Minibinder variants against a 2-oxoacid dehydrogenase acyltransferase

The target is a 2-oxoacid dehydrogenase acyltransferase catalytic domain-containing protein from Clostridia.

Target sequence: MAKKKKKHEKAAENAGEMNVSLPTAPAKKRKRRFGDRKDGRRLRTLHPMVSMMPYIMPRRSDACNTYADSFCIDKTDAYCRRKRKEGKPDFGILYVIIAAYVRTISQRPAINRFVSGQKIYARNHISVLMVIKREMSLDAPDTSIKVFFEPTDTIDDVYEKFNKAIRENAKLNEKNKFDKYAKAFSLIPGLLLRWTMKFINFLDYFGWLPRALLDISPMHASMIITSMGSLGIKPIYHHIYDFGNLPVFLAYGTKRTEHTLDKNGNIVTHKYVDLKAVTDERICDGYYYASAFKMFKRFVENPELLERPPEEVYEDID

Starting binder sequence: SDEKIEALKAALEETIAELEAILAENGMSFEPGGADTDEKTYKEMTKLADRIMDLMIEIQEEAEK

The predicted pose of the binder on its target:
């Protein structure tokens, strides 16, 4: 107990040089049971057909489903402009999308599940990894940041947590810690580079990766989001990785103007953002995903709904 | 120092061998699939896995000196 706390504090002190927002509170509403992981509790009451899916599709890359939609952002764009005038510079649609996704998890917790070791888990925390370019040049390195959220977070909470993470971490350093473990593996006599990833996968399969590594890992998160809008292009489908436990990868594109006809034949102009998602189909069925994405779309298009905490936070099954 | 690093590497190799032995006794390997085990064996393997990760960090920290 005390040694684990001291090692966690040491890892957190080292992560203080990294661009990672650590969880602000433990996701502990239950005692850890046998079969649970450090990052999630094993789901034990799933229908047997659902429990079989990780055996039928053992690789996450073979279990990908794709989803595409267009969001009318007339209200959202106006909302963001108002927030910027109210003293929140850089308030943009990215924060609306993140807050909408966090809110959707609070109402549809199964989209935050993950598969590891051919078992299905309820994730303990909500975390979002964002990949951005800080400079608009081909030579500029990508920047990524991982931020943890509570299911009760409002859109203002999301904005503040993101900015706090930026202020506390001047540079993103998550790959450095992961690379440190990989370098340590290379120092072992007889352990070849091809075995390094197999051993890491083995540890992850059994839930033996250290908490400090799981917290900074870009492949162990609720969702990855990337903006293609800063590049001026449409979103792409990005596959989800076999390694780790990522269940959802979101990409959204640049704002676009569209002209349509109303019921009376008059030309109406609206602004849109396109979104593409890749999901792990093993964690919940397509009807559940459709219900969740419909709710997500409503929140993105109506960001004022995100200003208050949800009336209720739903827990996933046992 | 190089002597400390070599001692840590030897401890790491021994700990990995202990884990491999437990895996072999239970019909498993480092390429797992469908592997369930009892709680007692899982706890023993967990202790060895934790020690392996600790030793790897100690080696890296010593090498950075």
């Amino acid at each position: 107990m005390a040694k684990k706390k001291k090692k966690h504090e040491k890892a957190a002190e080292n992560a203080g040089e990294m661009n990672v927002s650590l969880p602000t509170a433990p996701a502990k509403k239950r005692k850890r049971r046998f079969g649970d992981r450090k990052d999630g509790r094993r789901l034990r009451t799933l229908h047997p057909m659902v429990s079989m899916m990780p055996y039928i599709m053992p690789r996450r890359s073979d279990a990908c489903n794709t989803y595409a939609d267009s969001f009318c952002i007339d209200k959202t764009d106006a909302y963001c402009r108002r927030k910027r005038k109210e003293g929140k510079p850089d308030f943009g649609i990215l924060y609306v999308i993140i807050a909408a996704y966090v809110r959707t998890i609070s109402q549809r917790p199964a989209i935050n599940r993950f598969v590891s070791g051919q078992k299905i888990y309820a994730r303990n925390h909500i975390s979002v990894l964002m990949v951005i370019k800080r400079e608009m040049s081909l030579d500029a390195p990508d920047t990524s940041i991982k931020v943890f959220f509570e299911p009760t977070d409002t859109i203002d909470d999301v904005y503040e947590k993101f900015n706090k993470a930026i202020r506390e971490n001047a540079k993103l350093n998550e790959k450095n810690k992961f690379d440190k473990y990989a370098k340590a593996f290379s120092l072992i006599p007889g352990l070849l580079l091809r075995w390094t990833m197999k051993f890491i996968n083995f540890l992850d399969y059994f839930g033996w990766l250290p908490r400090a590594l799981l917290d900074i890992s870009p492949m162990h998160a609720s969702m990855i989001i990337t903006s293609m809008g800063s590049l001026g292009i449409k979103p792409i489908y990005h596959h989800i990785y076999d390694f780790g436990n990522l269940p959802v990868f979101l990409a959204y594109g640049t704002k676009r103007t569209e002209h349509t006809l109303d019921k009376n034949g008059n030309i109406v102009t609206h602004k849109y953002v396109d979104l593409k998602a890749v999901t792990d189909e093993r964690i919940c069925d397509g009807y559940y995903y459709a219900s969740a994405f419909k709710m997500f779309k409503r929140f993105v298009e109506n960001p004022e709904l995100l200003e208050r905490p949800p009336e209720e936070v739903y827990e996933d099954i046992d | 120092s190089d002597e400390k690093i070599e001692a840590l590497k030897a401890a790491l190799e021994e700990t990995i061998a202990e884990l491999e032995a437990i895996l072999a006794e239970n019909g498993m390997s480092f390429e797992p699939g469908g592997a369930d085990t009892d709680e007692k064996t899982y706890k023993e393997m967990t202790k060895l896995a934790d020690r392996i990760m600790d030793l790897m960090i100690e080696i890296q920290e010593e090498a950075e000196k």

All structures and binding outcomes here are computed predictions, and none has been tested by experiment.

1. K9R leaves predicted affinity essentially unchanged. In the binder's first helix, Lys9 rests against target Leu187, whereas the arginine lies against Pro189, and binder Gln60 picks up target Ala184. The swap keeps the charge and trades one nonpolar neighbour for another, so the starting design remains the running best.

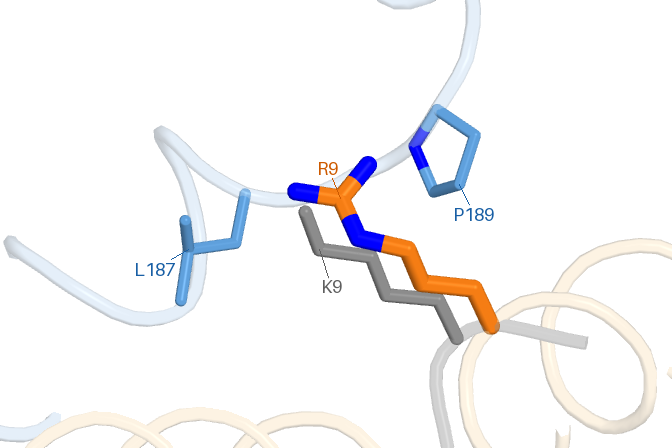
K9R beside target Leu187 and Pro189, with the old side chain in gray, the new one in orange and target residues in blue. These views use one predicted model apiece and draw its polar contacts as dashes; the text counts only contacts that most of the models share.

2. S29P is expected to reduce affinity. Ser29, in the loop between the binder's helices, only grazes target Phe202, yet the mutant cannot be placed reliably on the target. So little contact hardly explains the loss; proline may restrict the backbone in a way this part of the loop cannot accommodate.

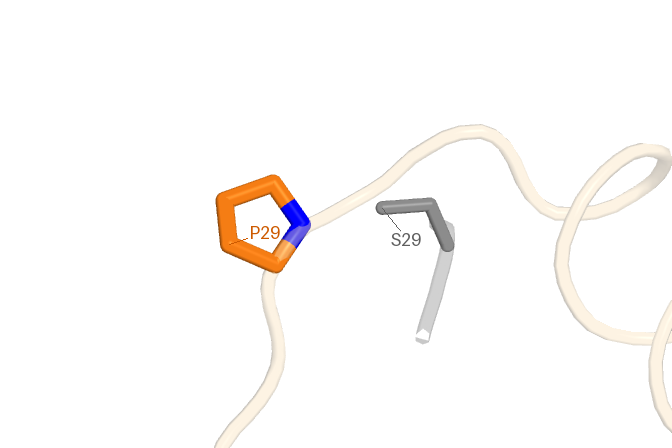
S29P, with the old binder overlaid on the new pose and no target residue near enough to draw.

3. M28I gives a poorer predicted binder. Met28 in the binder's loop lies against target Phe206, and with isoleucine the model finds no convincing binding mode. A flexible, unbranched chain may fit this ring better than a shorter, branched one, and methionine stays.

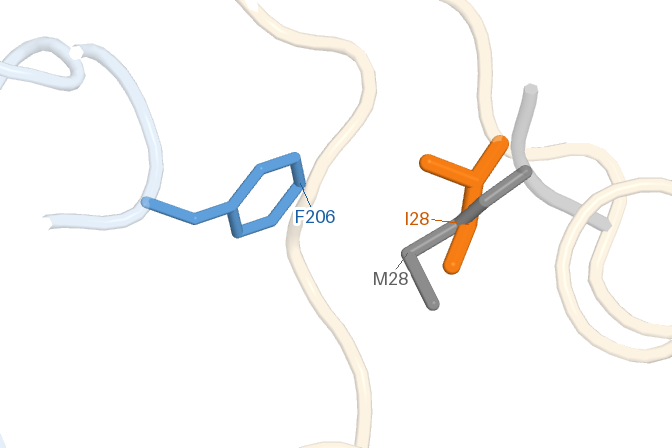
M28I, shown with target Phe206.

4. With Y42E, predicted binding is weaker. Tyr42, in the binder's second helix, contacts target Phe34 and Trp208 and hydrogen-bonds to Trp208 and the backbone of Phe206. The mutant's pose is uncertain, but a charged carboxylate is probably a poor substitute for a large ring on this aromatic surface.

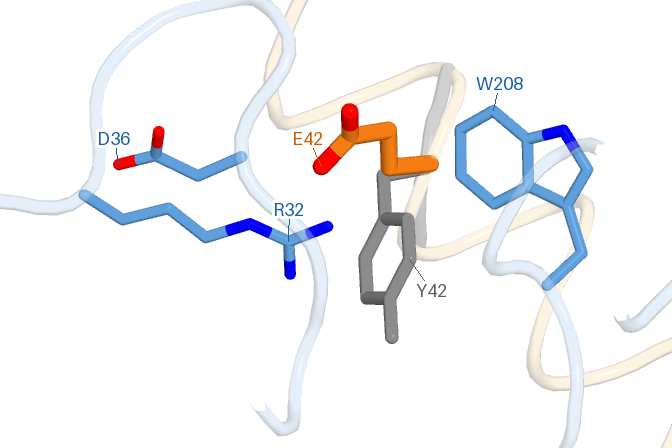
Y42E, with the old binder overlaid on the new pose and target Arg32, Asp36 and Trp208 drawn.

5. T46K is predicted to bind far more tightly and becomes the running best. In the second helix, Thr46 both touches and hydrogen-bonds to target Trp208; lysine keeps the contact without the bond. Elsewhere, binder Met45 gains target Phe206 and binder Met53 gains Phe199, while binder Glu13 leaves target Pro189 and binder Asp50 loses its salt bridge to target Lys38. Lysine's long, positively tipped chain generally suits an indole ring, and the added packing along the helix may outweigh the lost polar interactions.

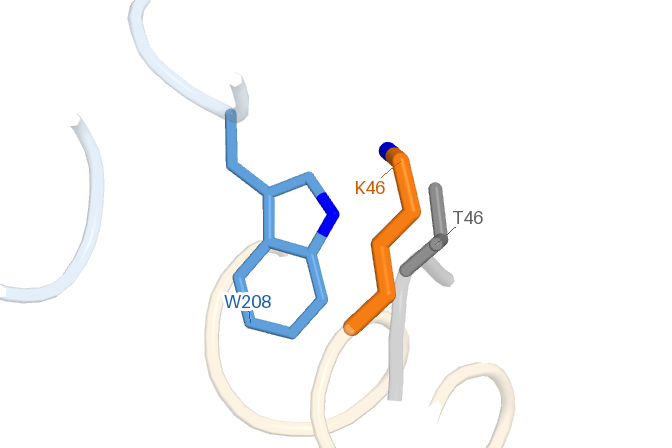
T46K, shown with target Trp208.

6. G33Y makes no appreciable difference to predicted binding. The loop glycine only brushes target Gln118 and Tyr205, whereas tyrosine reaches target Pro58, and the backbone of binder Pro32 gains a hydrogen bond to Tyr205. These additions apparently contribute little, and the swap is not kept.

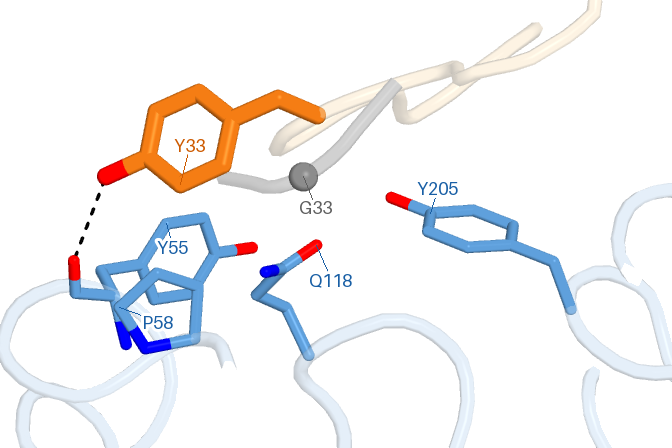
G33Y among target Tyr55, Pro58, Gln118 and Tyr205.

7. P32N is predicted to bind about as well as the running best. Pro32 in the loop sits against target Phe202, Tyr205 and Phe206, but asparagine finds no lasting partner, and binder Gly34 loses its backbone hydrogen bond to target Gln118. The contacts do not explain why these losses cost so little. Proline is retained.

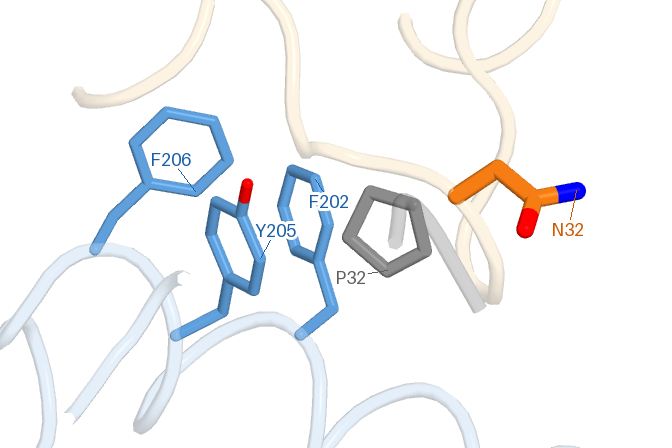
P32N beside target Phe202, Tyr205 and Phe206.

8. After E13L, predicted affinity holds steady. In the running best, Glu13 on the first helix has no persistent contact with the target, and leucine makes none either. Extra hydrophobic surface presumably offers little without a partner, and the swap is set aside.

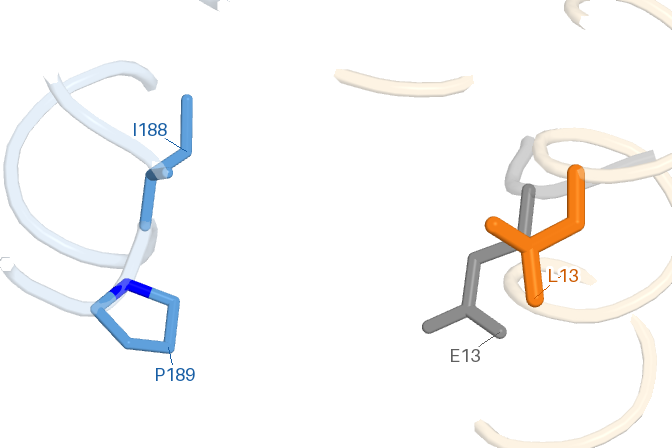
E13L, shown with target Ile188 and Pro189.

9. Y42M is neither a better nor a poorer predicted binder. Methionine keeps the tyrosine's contacts with target Phe206 and Trp208 but gives up Phe34 and the hydrogen bond to Trp208. Binder Leu19 also leaves target Phe202, and binder Lys46 comes near the like charge of target Lys38. Taken with the earlier glutamate mutant, this suggests that nonpolar bulk matters more at position 42 than the hydrogen bond. Tyrosine stays.

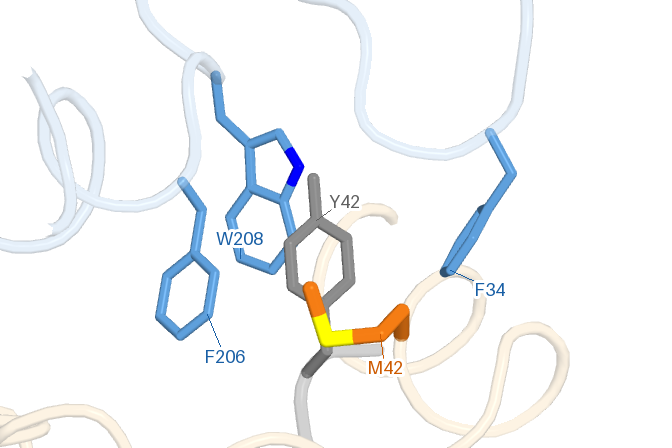
Y42M beside target Phe34, Phe206 and Trp208.

10. T37P is expected to enhance affinity and is carried forward. Thr37 in the loop scarcely reaches target Phe206, whereas proline settles against it. Binder Met45 adds target Phe202, although the backbone of binder Gly34 loses its hydrogen bond to target Gln118. Proline rings pair well with aromatic faces, and this one may also steady the loop just before the second helix.

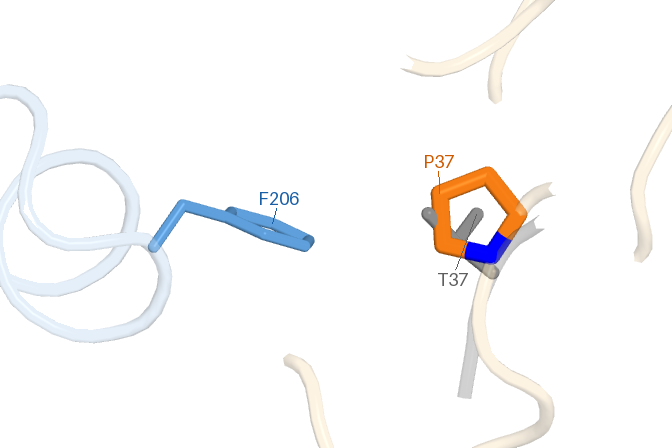
T37P, shown with target Phe206.

11. Q60K has little effect on predicted affinity. Near the end of the second helix, Gln60 lies against target Lys183, Ala184 and Leu187, while lysine keeps only Ala184. This end of the interface seems tolerant of lost contact, and the running best stands.

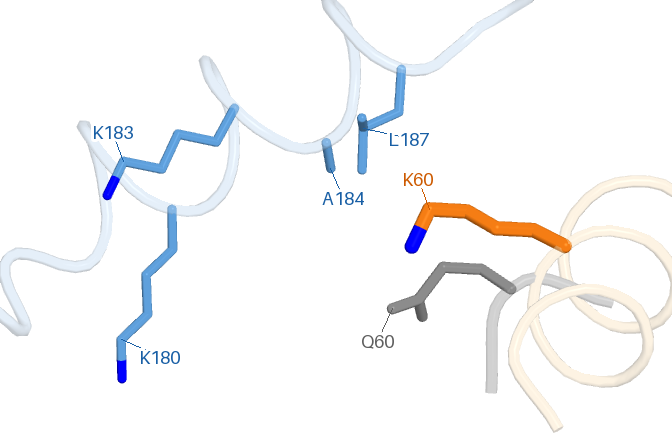
Q60K near target Lys180, Lys183, Ala184 and Leu187.

12. With M45V, predicted affinity decreases. From the second helix, Met45 spans target Phe202, Phe206 and Trp208; valine holds Phe202 and Trp208 but loses Phe206. It is probably too short to fill the space among these rings, so methionine remains.

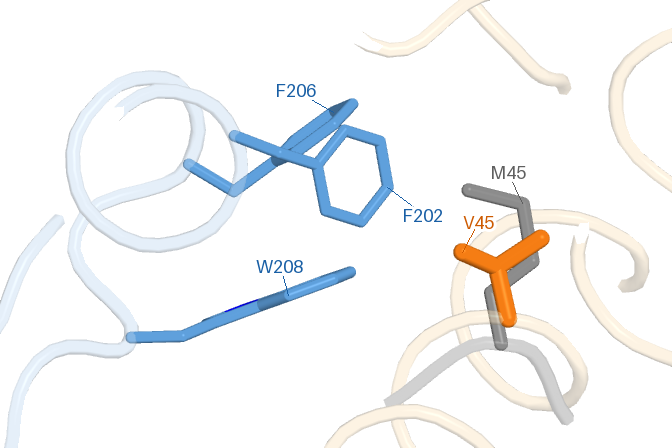
M45V among target Phe202, Phe206 and Trp208.

13. A49Q+M53L is predicted to bind far more weakly and is dropped. Both swaps lie in the second helix. Ala49 contacts target Phe199 and Trp208, whereas glutamine contacts Leu203 and Trp208. Leu53 keeps the methionine's contacts with target Phe199, Leu203 and Pro210 but loses Tyr181. Binder Phe30 also leaves target Phe199, while binder Glu20 gains target Trp195. A larger, polar residue at 49 may crowd a hydrophobic site, or leucine may lack the reach needed at 53, but this mutant cannot separate the two effects.

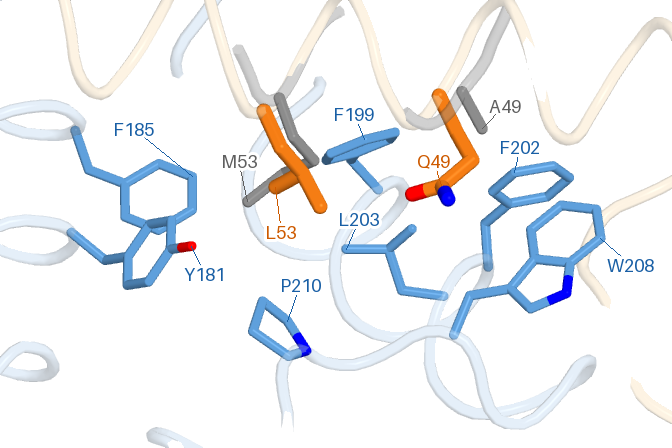
A49Q+M53L, with target residues including Tyr181, Phe199, Leu203, Trp208 and Pro210.

14. For F30W+E39V, predicted binding is stronger, and both swaps join the running best. Trp30 in the loop meets target Trp195, Phe199 and Phe202, just as phenylalanine does, and Val39 in the second helix keeps the glutamate's contact with target Phe34. Binder Met56 gains target Phe199. The larger indole may cover its aromatic patch more fully, and valine may suit a phenyl ring better than a charged group does, though neither swap can be credited alone.

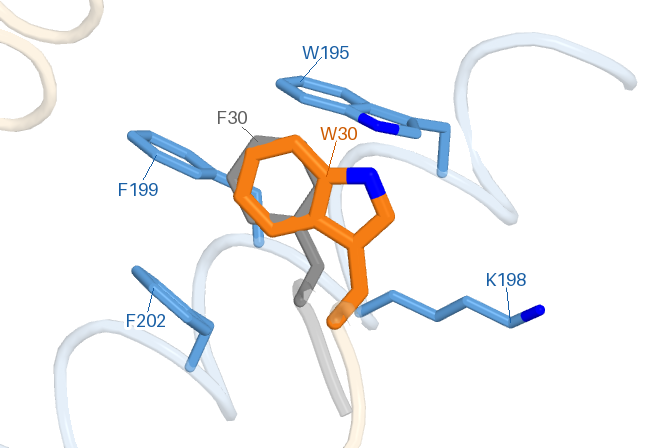
F30W beside target Trp195, Lys198, Phe199 and Phe202.

15. G33Y, now on the updated running best, again leaves predicted affinity about level. Where glycine only skims target Gln118 and Tyr205, tyrosine this time rests on Gln118. The backbones of binder Gly34 and Ala35 gain hydrogen bonds to target Tyr205, while binder Met53 loses target Leu203. The gains and the loss may offset each other, and glycine is kept.

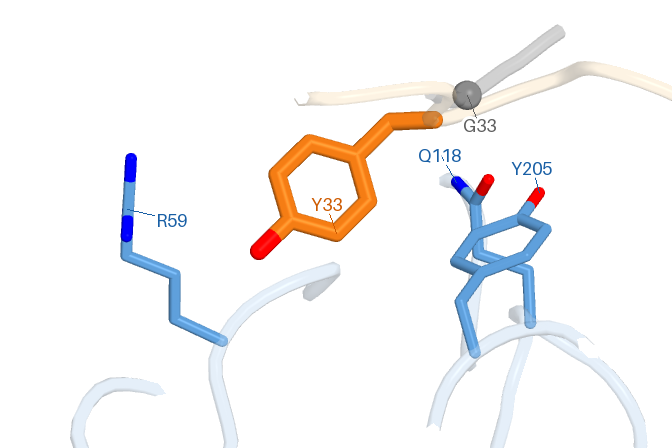
G33Y near target Arg59, Gln118 and Tyr205.

The best design overall carries F30W+T37P+E39V+T46K. It has a confidently modelled interface and is predicted to bind far more tightly than the start.

Final binder sequence: SDEKIEALKAALEETIAELEAILAENGMSWEPGGADPDVKTYKEMKKLADRIMDLMIEIQEEAEK

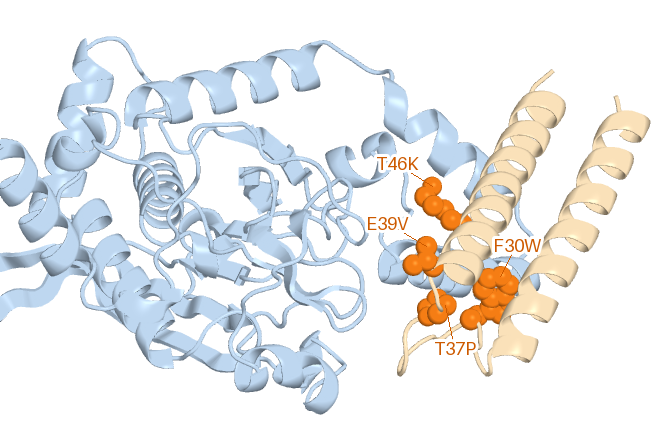
The whole final complex, with the target in pale blue, the binder in pale orange and the side chains that differ from the start as orange spheres.

The predictions favor a binder that covers the target's aromatic surface, chiefly Trp195, Phe199, Phe202, Phe206 and Trp208, with closely fitting, largely nonpolar side chains. On the binder's second helix, that means a bulky uncharged residue at 42, methionine's reach at 45, and lysine at 46 against target Trp208, the swap with the largest predicted gain. Binder Ala49 and Met53 are best kept as a pair. In the loop, the predictions prefer Met28 and Pro37 against target Phe206, and they favor Trp30 together with Val39 on the second helix.

The swaps to avoid are proline at binder position 29, glutamate at 42, the shorter branched replacements for Met28 and Met45, and A49Q+M53L. Those tried at 9, 13, 32, 33 and 60 make little difference. Across the series, predicted affinity seems to depend more on fit against the target's rings than on added hydrogen bonds or salt bridges.